# Nanobody trials against an SRPBCC family protein

The target is an SRPBCC family protein from Gammaproteobacteria.

Target sequence: MTQRLQICETLPLPIDVAFARLADHQRLGAALGVPVKRTRDGEGDVNGLGSVRTIGFRPLEVDETITRFDPPSRIDYRISRGSPLRDHRASIIFSANGNATEVTWNIEFDTTPRLLGPVVNRALGLGLRHALRKIGRSA

Starting nanobody (both chains are numbered sequentially): QVQLQESGGGLVQPGGSLRLSCAASGSISSYFALGWYRQAPGKQRELVAAIIWIGIIAYADSVKGRFTISRDNAKNTVYLQMNSLKPEDTAVYYCTAYDSARDRLYWGQGTQVTVSS

In silico complex, binder last:
């Protein structure tokens, strides 16, 4: 069963600042309260295209690979190793709204157990929305 | 293969509290998701609360603020603290665990919770 999640939040940050905070793999991990390390540098920007972040602890580590990096407006990524989520893909879209930024975070994935997908969808929705609000409020 | 055994269900008056326990036969620290579902007579199974990998927790809207999921990795046990219980919370409660290595969701046998005056 394909799961689709969209999170829309307005951050009280200029678009370049909002983009830089969400592009920083370790800052995003801190906002989620989870360990994150960059295990492969990206092209041109260490957090950019082709960069890989490793999330979590053994044996539950998950890799995410940045597949699109268009400052200041868009980041795409996918889970590339370690997760039971199938066909995972995500985008983070930034749009300026005066001195603030509208962030639209789209995530799609499948799971094999029918009841697992909605659980993961709800948990990610709550966690990522909370993380966005933290990133918007921090100095 | 993991075995899950729920306990702590029973009859309670509205406004009361219960704590459900789920003992796992193996280590719970390696499960991608741990949770509680419930099923009332004639209804579909629904999520109550879950902890997914990396520690993110989800609650159903109907229980948010009243129920708390937790785990004790040393005891291989998952808990559901249920406060301010309502007749609408009457259901069989099932413990679940997702093993990502085998791509399988395991279920306990369930424990009955009945909230009635």
């Amino acid at each position: 069963m394909t799961q689709r999640l969209q999170i829309c939040e307005t951050l009280p940050l200029p678009i370049d600042v909002a983009f830089a905070r969400l592009a920083d793999h370790q800052r995003l991990g801190a906002a989620l309260g989870v360990p994150v390390k960059r295990t492969r540098d990206g092209e041109g920007d260490v957090n950019g295209l082709g960069s890989v972040r490793t999330i979590g602890f053994r044996p539950l580590e998950v890799d995410e690979t940045i597949t699109r990096f268009d400052p200041p407006s868009r980041i795409d990524y996918r889970i590339s190793r370690g997760s039971p989520l199938r066909d995972h893909r995500a985008s983070i879209i930034f749009s300026a709204n005066g001195n603030a930024t509208e962030v639209t975070w789209n995530i799609e994935f499948d799971t094999t157990p029918r009841l697992l997908g909605p659980v993961v969808n709800r948990a990610l929705g709550l966690g990522l929305r909370h993380a966005l609000r933290k990133i918007g409020r921090s100095a | 293969q993991v075995q899950l055994q729920e306990s702590g269900g029973g009859l309670v008056q509205p406004g009361g509290s219960l704590r459900l326990s789920c003992a796992a036969s193996g280590s719970i620290s390696s499960y991608f998701a741990l949770g509680w579902y419930r099923q009332a007579p004639g209804k579909q199974r629904e999520l109550v609360a879950a902890i997914i990998w990396i520690g993110i927790i989800a609650y159903a809207d109907s229980v948010k603020g009243r129920f708390t999921i937790s785990r004790d990795n040393a005891k291989n046990t998952v808990y559901l603290q249920m406060n301010s219980l309502k007749p609408e919370d009457t259901a069989v409660y099932y413990c679940t665990a997702y093993d990502s290595a085998r791509d399988r969701l395991y279920w306990g046998q369930g424990t009955q919770v009945t909230v009635s005056s």

Every structure and binding outcome here comes from prediction rather than experiment.

## Trial 1: Y31W+I56R

Y31W+I56R comes out far behind the starting design in the prediction, so the start remains the reference. There, binder Y31 in CDR1 only grazes target L60, while I56 in CDR2 rests against A123 and G127 on a target helix. The variant has no reliable placement. A long, charged arginine may suit that small-residue surface poorly, though the bulkier tryptophan could also be responsible.

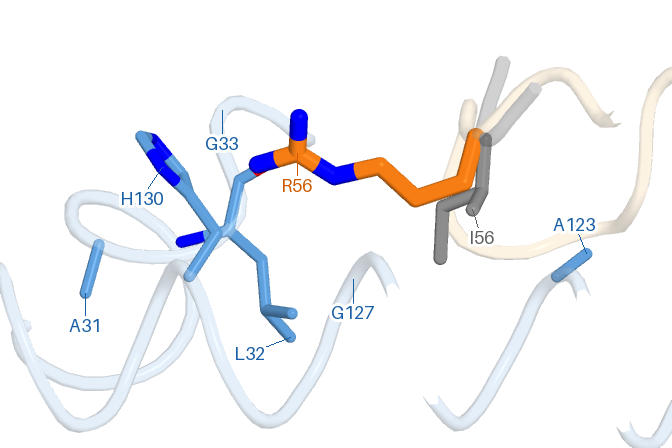
I56R near target A123, G127 and H130, with the old side chain gray, the new one orange and target residues blue. Throughout, dashed lines are the polar contacts of just the one model drawn; some don't hold up in repeat predictions, and the text doesn't count them.

## Trial 2: W53Y+D103N

Predicted binding is weaker with W53Y+D103N. In the reference, binder W53 in CDR2 covers the hydrophobic target residues L60, V62 and V120, and D103 in CDR3 hydrogen-bonds to target T112. Tyrosine offers less nonpolar surface, and asparagine removes a charge. With the variant's position uncertain, neither effect can be singled out.

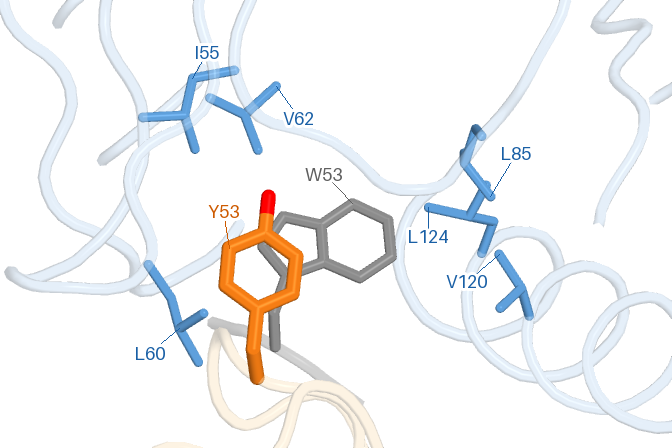
W53Y among target L60, V62, V120 and L124.

## Trial 3: F32T+D103T

With F32T+D103T, predicted binding is much weaker and no dependable complex emerges. Binder F32 in CDR1 normally lies against target P84, a favorable pairing of aromatic and proline rings. Threonine cannot supply that flat face, and at binder position 103 it also changes the group that bonds to target T112.

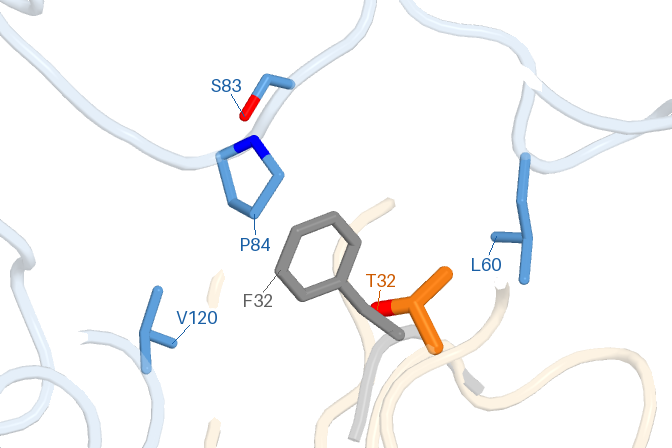
F32T near target L60 and P84, with the variant laid onto the earlier design's pose.

## Trial 4: S30E+I54L

S30E+I54L falls behind in the prediction. Binder S30 in CDR1 skims target P59 and L60, and I54 in CDR2 contacts target V34. Glutamate brings charge toward nonpolar residues, while leucine moves a side-chain branch. The model cannot place this variant with confidence, so the cause stays open.

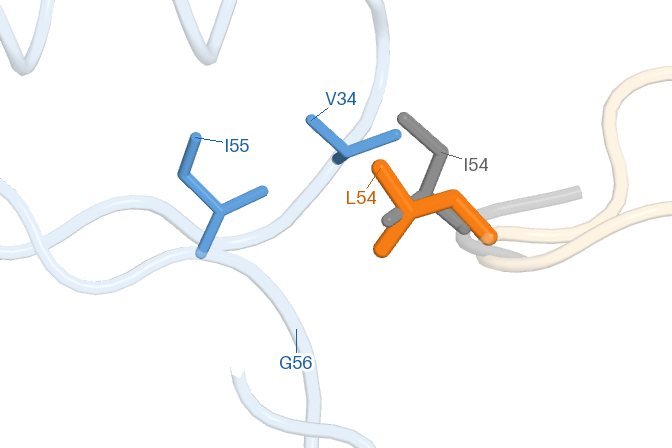
I54L beside target V34, I55 and G56.

## Trial 5: S30N+D103P

S30N+D103P leaves predicted binding about unchanged, and the reference stays. Binder N30 brushes target P59 and L60 just as serine does. Binder P103 gives up the hydrogen bond and contact with target T112 and leans on P113 instead.

Elsewhere, binder F32 gains target L116 and W53 gains P84, while I56 loses G127 and Y98 loses P84. The hydrogen bond to the target L115 backbone passes from binder Y37 to Y98. These exchanges may offset one another, which suggests that the T112 bond is replaceable.

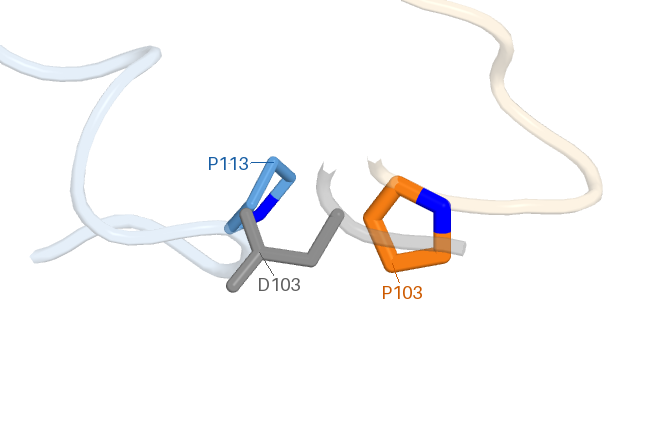
D103P beside target P113, with the old binder laid onto the new pose.

## Trial 6: I52F+W53Y

The prediction puts I52F+W53Y behind the reference, without settling on a binding arrangement. Binder I52 in CDR2 sits against target A123 and L124, next to W53 on its hydrophobic patch. Phenylalanine might crowd the helix, and tyrosine might cover the patch less fully, but their effects cannot be separated.

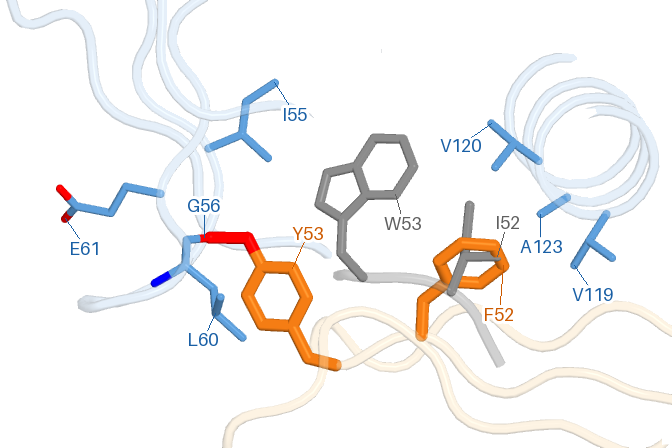
I52F+W53Y near target L60, V119, V120 and A123.

## Trial 7: I52T+A58L

For I52T+A58L, predicted binding is weaker. Binder T52 loses target L124 and keeps only a faint touch on A123. Binder L58 in CDR2 extends alanine's contacts with target R122 and A123 to V119 and L126, while binder I56 loses G127. The wider reach does not deliver a net gain. Position 52 may need a nonpolar side chain, or leucine may be too bulky at 58.

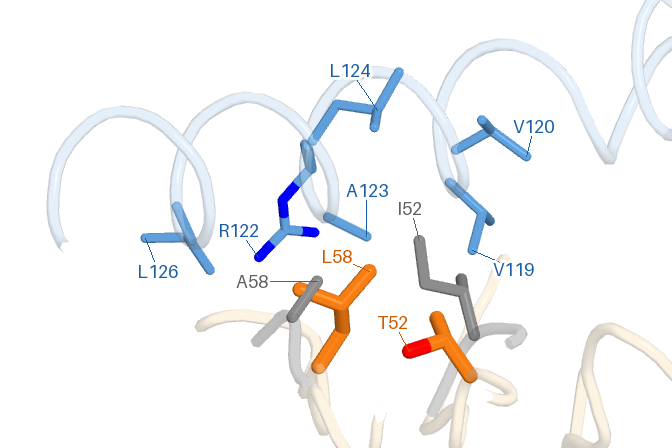
I52T+A58L along target V119, R122, A123, L124 and L126.

## Trial 8: Y98F+D103V

Y98F+D103V comes out behind in the prediction. Binder Y98 in CDR3 nestles against target P84, P113 and L116. Phenylalanine keeps the ring but drops the hydroxyl, and valine at 103 cannot form a side-chain hydrogen bond to target T112. Losing these polar groups may matter, but the modelled complex is too uncertain to show how.

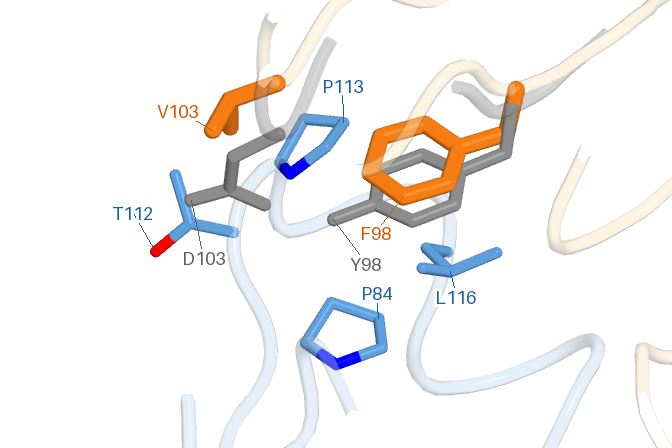
Y98F+D103V near target P84, T112, P113 and L116.

## Trial 9: W53Y+Y98F

Predicted binding is also weaker for W53Y+Y98F, which yields no trustworthy pose. Both replacements keep an aromatic ring, one where the reference meets target L60, V62 and V120, the other where it meets P84, P113 and L116. Aromatic character alone seems insufficient at one or both positions.

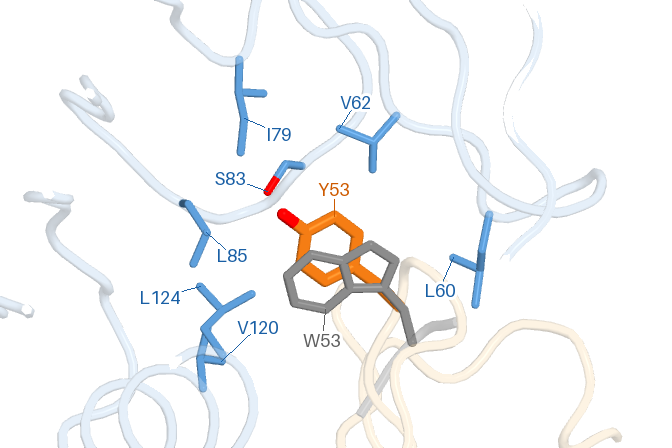
W53Y near target L60, V62, L85 and V120.

## Trial 10: F32Q+D103P

F32Q+D103P lands far behind in the prediction and cannot be placed reliably. Flexible, polar glutamine replaces the binder ring that meets target P84. Because D103P is tolerated alongside S30N in trial 5, F32Q is the likelier cause, although the two replacements could interact.

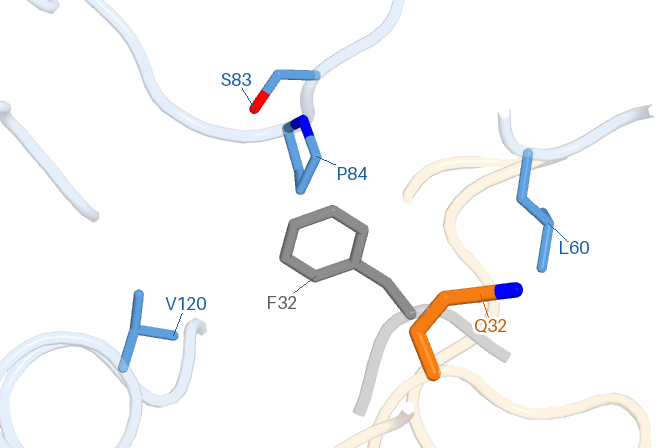
F32Q near target L60, S83, P84 and V120.

## Trial 11: F32G+I56N

Predicted binding is far weaker for F32G+I56N, and its position on the target is unresolved. Glycine removes the side chain facing target P84, while asparagine puts a polar amide where isoleucine meets A123 and G127. Either could hurt, but the large setback in every variant lacking binder F32 suggests that its ring matters.

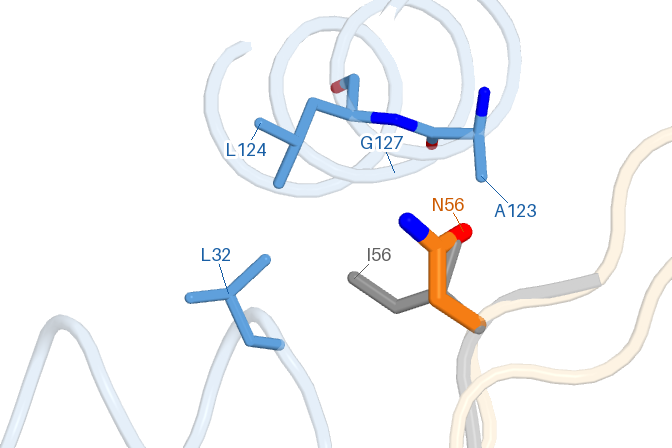
I56N near target A123, L124 and G127, with the variant laid onto the earlier design's pose.

## Trial 12: S29G+I56T

S29G+I56T comes out ahead in the prediction and becomes the reference. Binder G29 in CDR1 remains peripheral, brushing target P59 as well as L60. Binder T56 keeps the contact with target G127 and hydrogen-bonds to the A123 backbone, while W53 gains target P84.

Threonine is branched like isoleucine, but shorter and able to donate a hydrogen bond, which plausibly suits a helix face whose small residues leave the backbone accessible. Glycine could also help by letting CDR1 adjust.

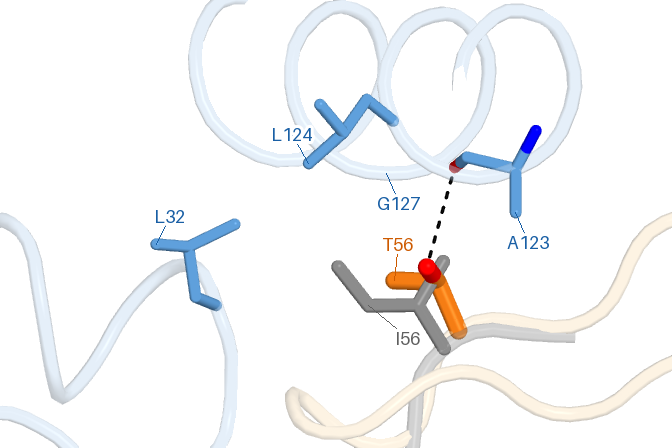
I56T beside target A123, L124 and G127.

## Trial 13: A33V+A58V

Predicted binding is stronger with A33V+A58V, and both replacements carry forward into the reference. Binder V33 in CDR1 makes real contact with target L116, which alanine hardly reaches. Binder V58 meets target R122 and L126, where alanine meets R122 and A123. Modest nonpolar additions probably fill space at one or both sites.

Binder T56 now rests against target A123, losing its hydrogen bond and its G127 contact. That bond is therefore not required for this predicted gain.

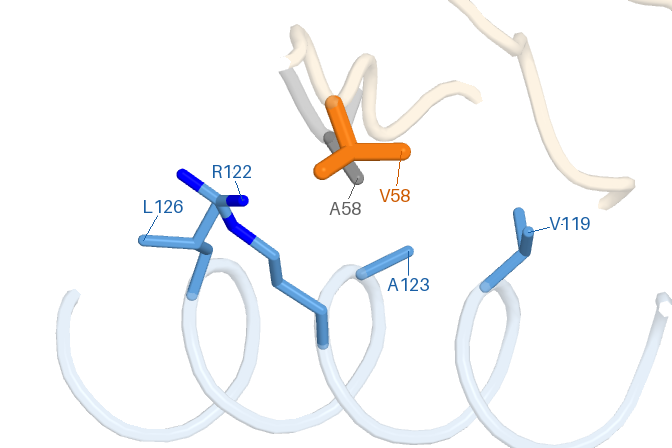
A58V beside target V119, R122, A123 and L126.

## Trial 14: W53Y+T56V

W53Y+T56V drops far behind in the prediction, leaving the reference as it is. Binder W53, which in this reference contacts target P84, L85 and V120, gives way to a tyrosine against L60 and V62. Binder V56 retains threonine's contact with target A123. Binder I54 gains target V34, but F32 loses L60 and I52 loses L124.

Tyrosine's different seating seems the likelier problem, since every variant containing W53Y trails its reference. It is never tested alone, however, and losing the threonine hydroxyl may contribute.

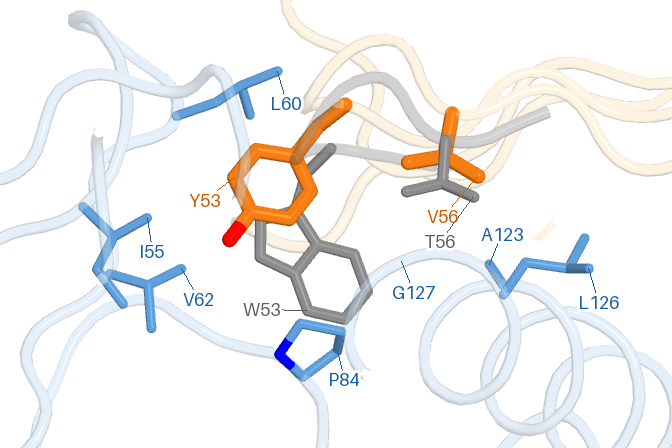
W53Y+T56V near target L60, V62, P84 and A123.

## Trial 15: Y31H+I54V

With Y31H+I54V, predicted binding is much weaker and the model finds no convincing placement. In the reference, binder Y31 only skims target L60, and I54 lies loosely near target V34, I55 and L124. Both replacements shrink the side chain, but such light contacts do not explain so large a loss.

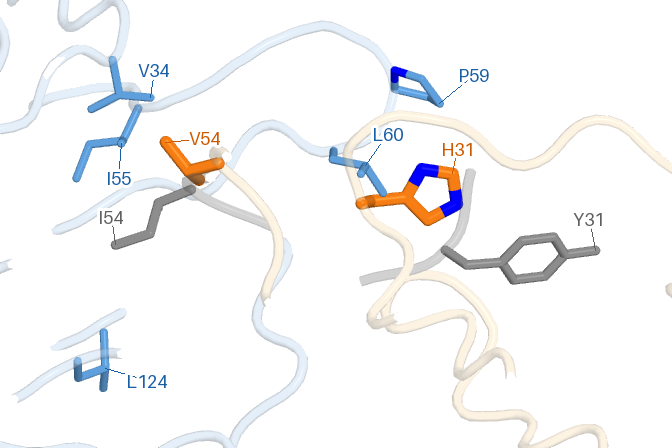
Y31H+I54V near target V34, I55, L60 and L124, with the variant laid onto the earlier design's pose.

## Trial 16: I52V+I54F

The prediction places I52V+I54F ahead, making it the reference. Binder V52 keeps target A123 but releases L124. Binder F54 settles against both A123 and L124, replacing isoleucine's loose contacts. The pair may be complementary, with the smaller valine making room for a ring that covers the hydrophobic helix face. Neither replacement is tested separately.

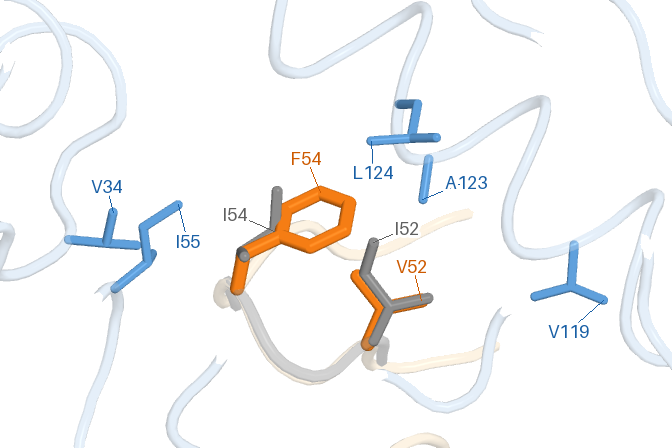
I52V+I54F near target V34, I55, A123 and L124.

## The resulting design

The best design overall is that of trial 16, carrying S29G+A33V+I52V+I54F+I56T+A58V. Its predicted binding is far stronger than the start's, and its interface is modelled with confidence.

Final sequence: QVQLQESGGGLVQPGGSLRLSCAASGSIGSYFVLGWYRQAPGKQRELVAAIVWFGTIVYADSVKGRFTISRDNAKNTVYLQMNSLKPEDTAVYYCTAYDSARDRLYWGQGTQVTVSS

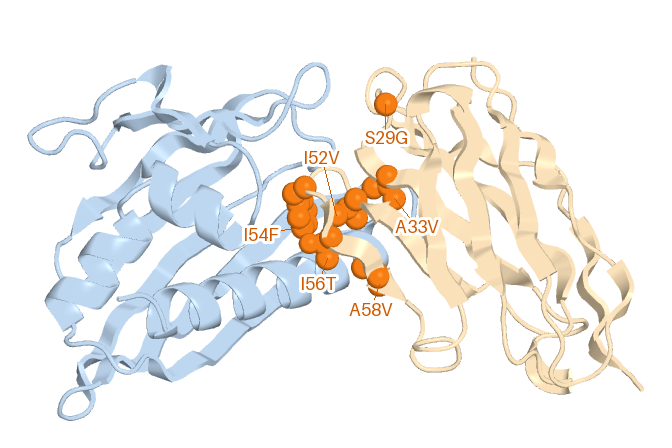
The whole final complex, with the target pale blue, the binder pale orange and side chains that differ from the start as orange spheres.

## What this target wants

The predictions favor a largely hydrophobic surface against the target helix around L116 to L124 and the neighboring loops. Aromatic binder residues carry much of it: F32 on target L60 and P84, W53 on P84, L85 and V120, F54 on A123 and L124, and Y98 on P84, P113 and L116. Compact, branched side chains fit between them, with binder V33 at target L116 and V52, T56 and V58 around A123.

The nanobody framework participates too, although these positions are never varied. Binder L47 meets target V119, W107 meets L115, and Y37 hydrogen-bonds to the L115 backbone. Target R122 forms a salt bridge with binder D61 and a hydrogen bond with the backbone of Y59 in CDR2. In CDR3, binder L105 contacts target P113, and D103 bonds to T112 and pairs with R86, though proline is tolerated at 103 in an earlier background.

The predictions disfavor variants that remove the binder's ring at 32, exchange tryptophan for tyrosine at 53 or drop the hydroxyl at 98. Variants with phenylalanine or threonine at 52, arginine or asparagine at 56, or a replaced Y31 also trail. Because all replacements come in pairs, these preferences remain inferences, best supported for keeping F32 and W53.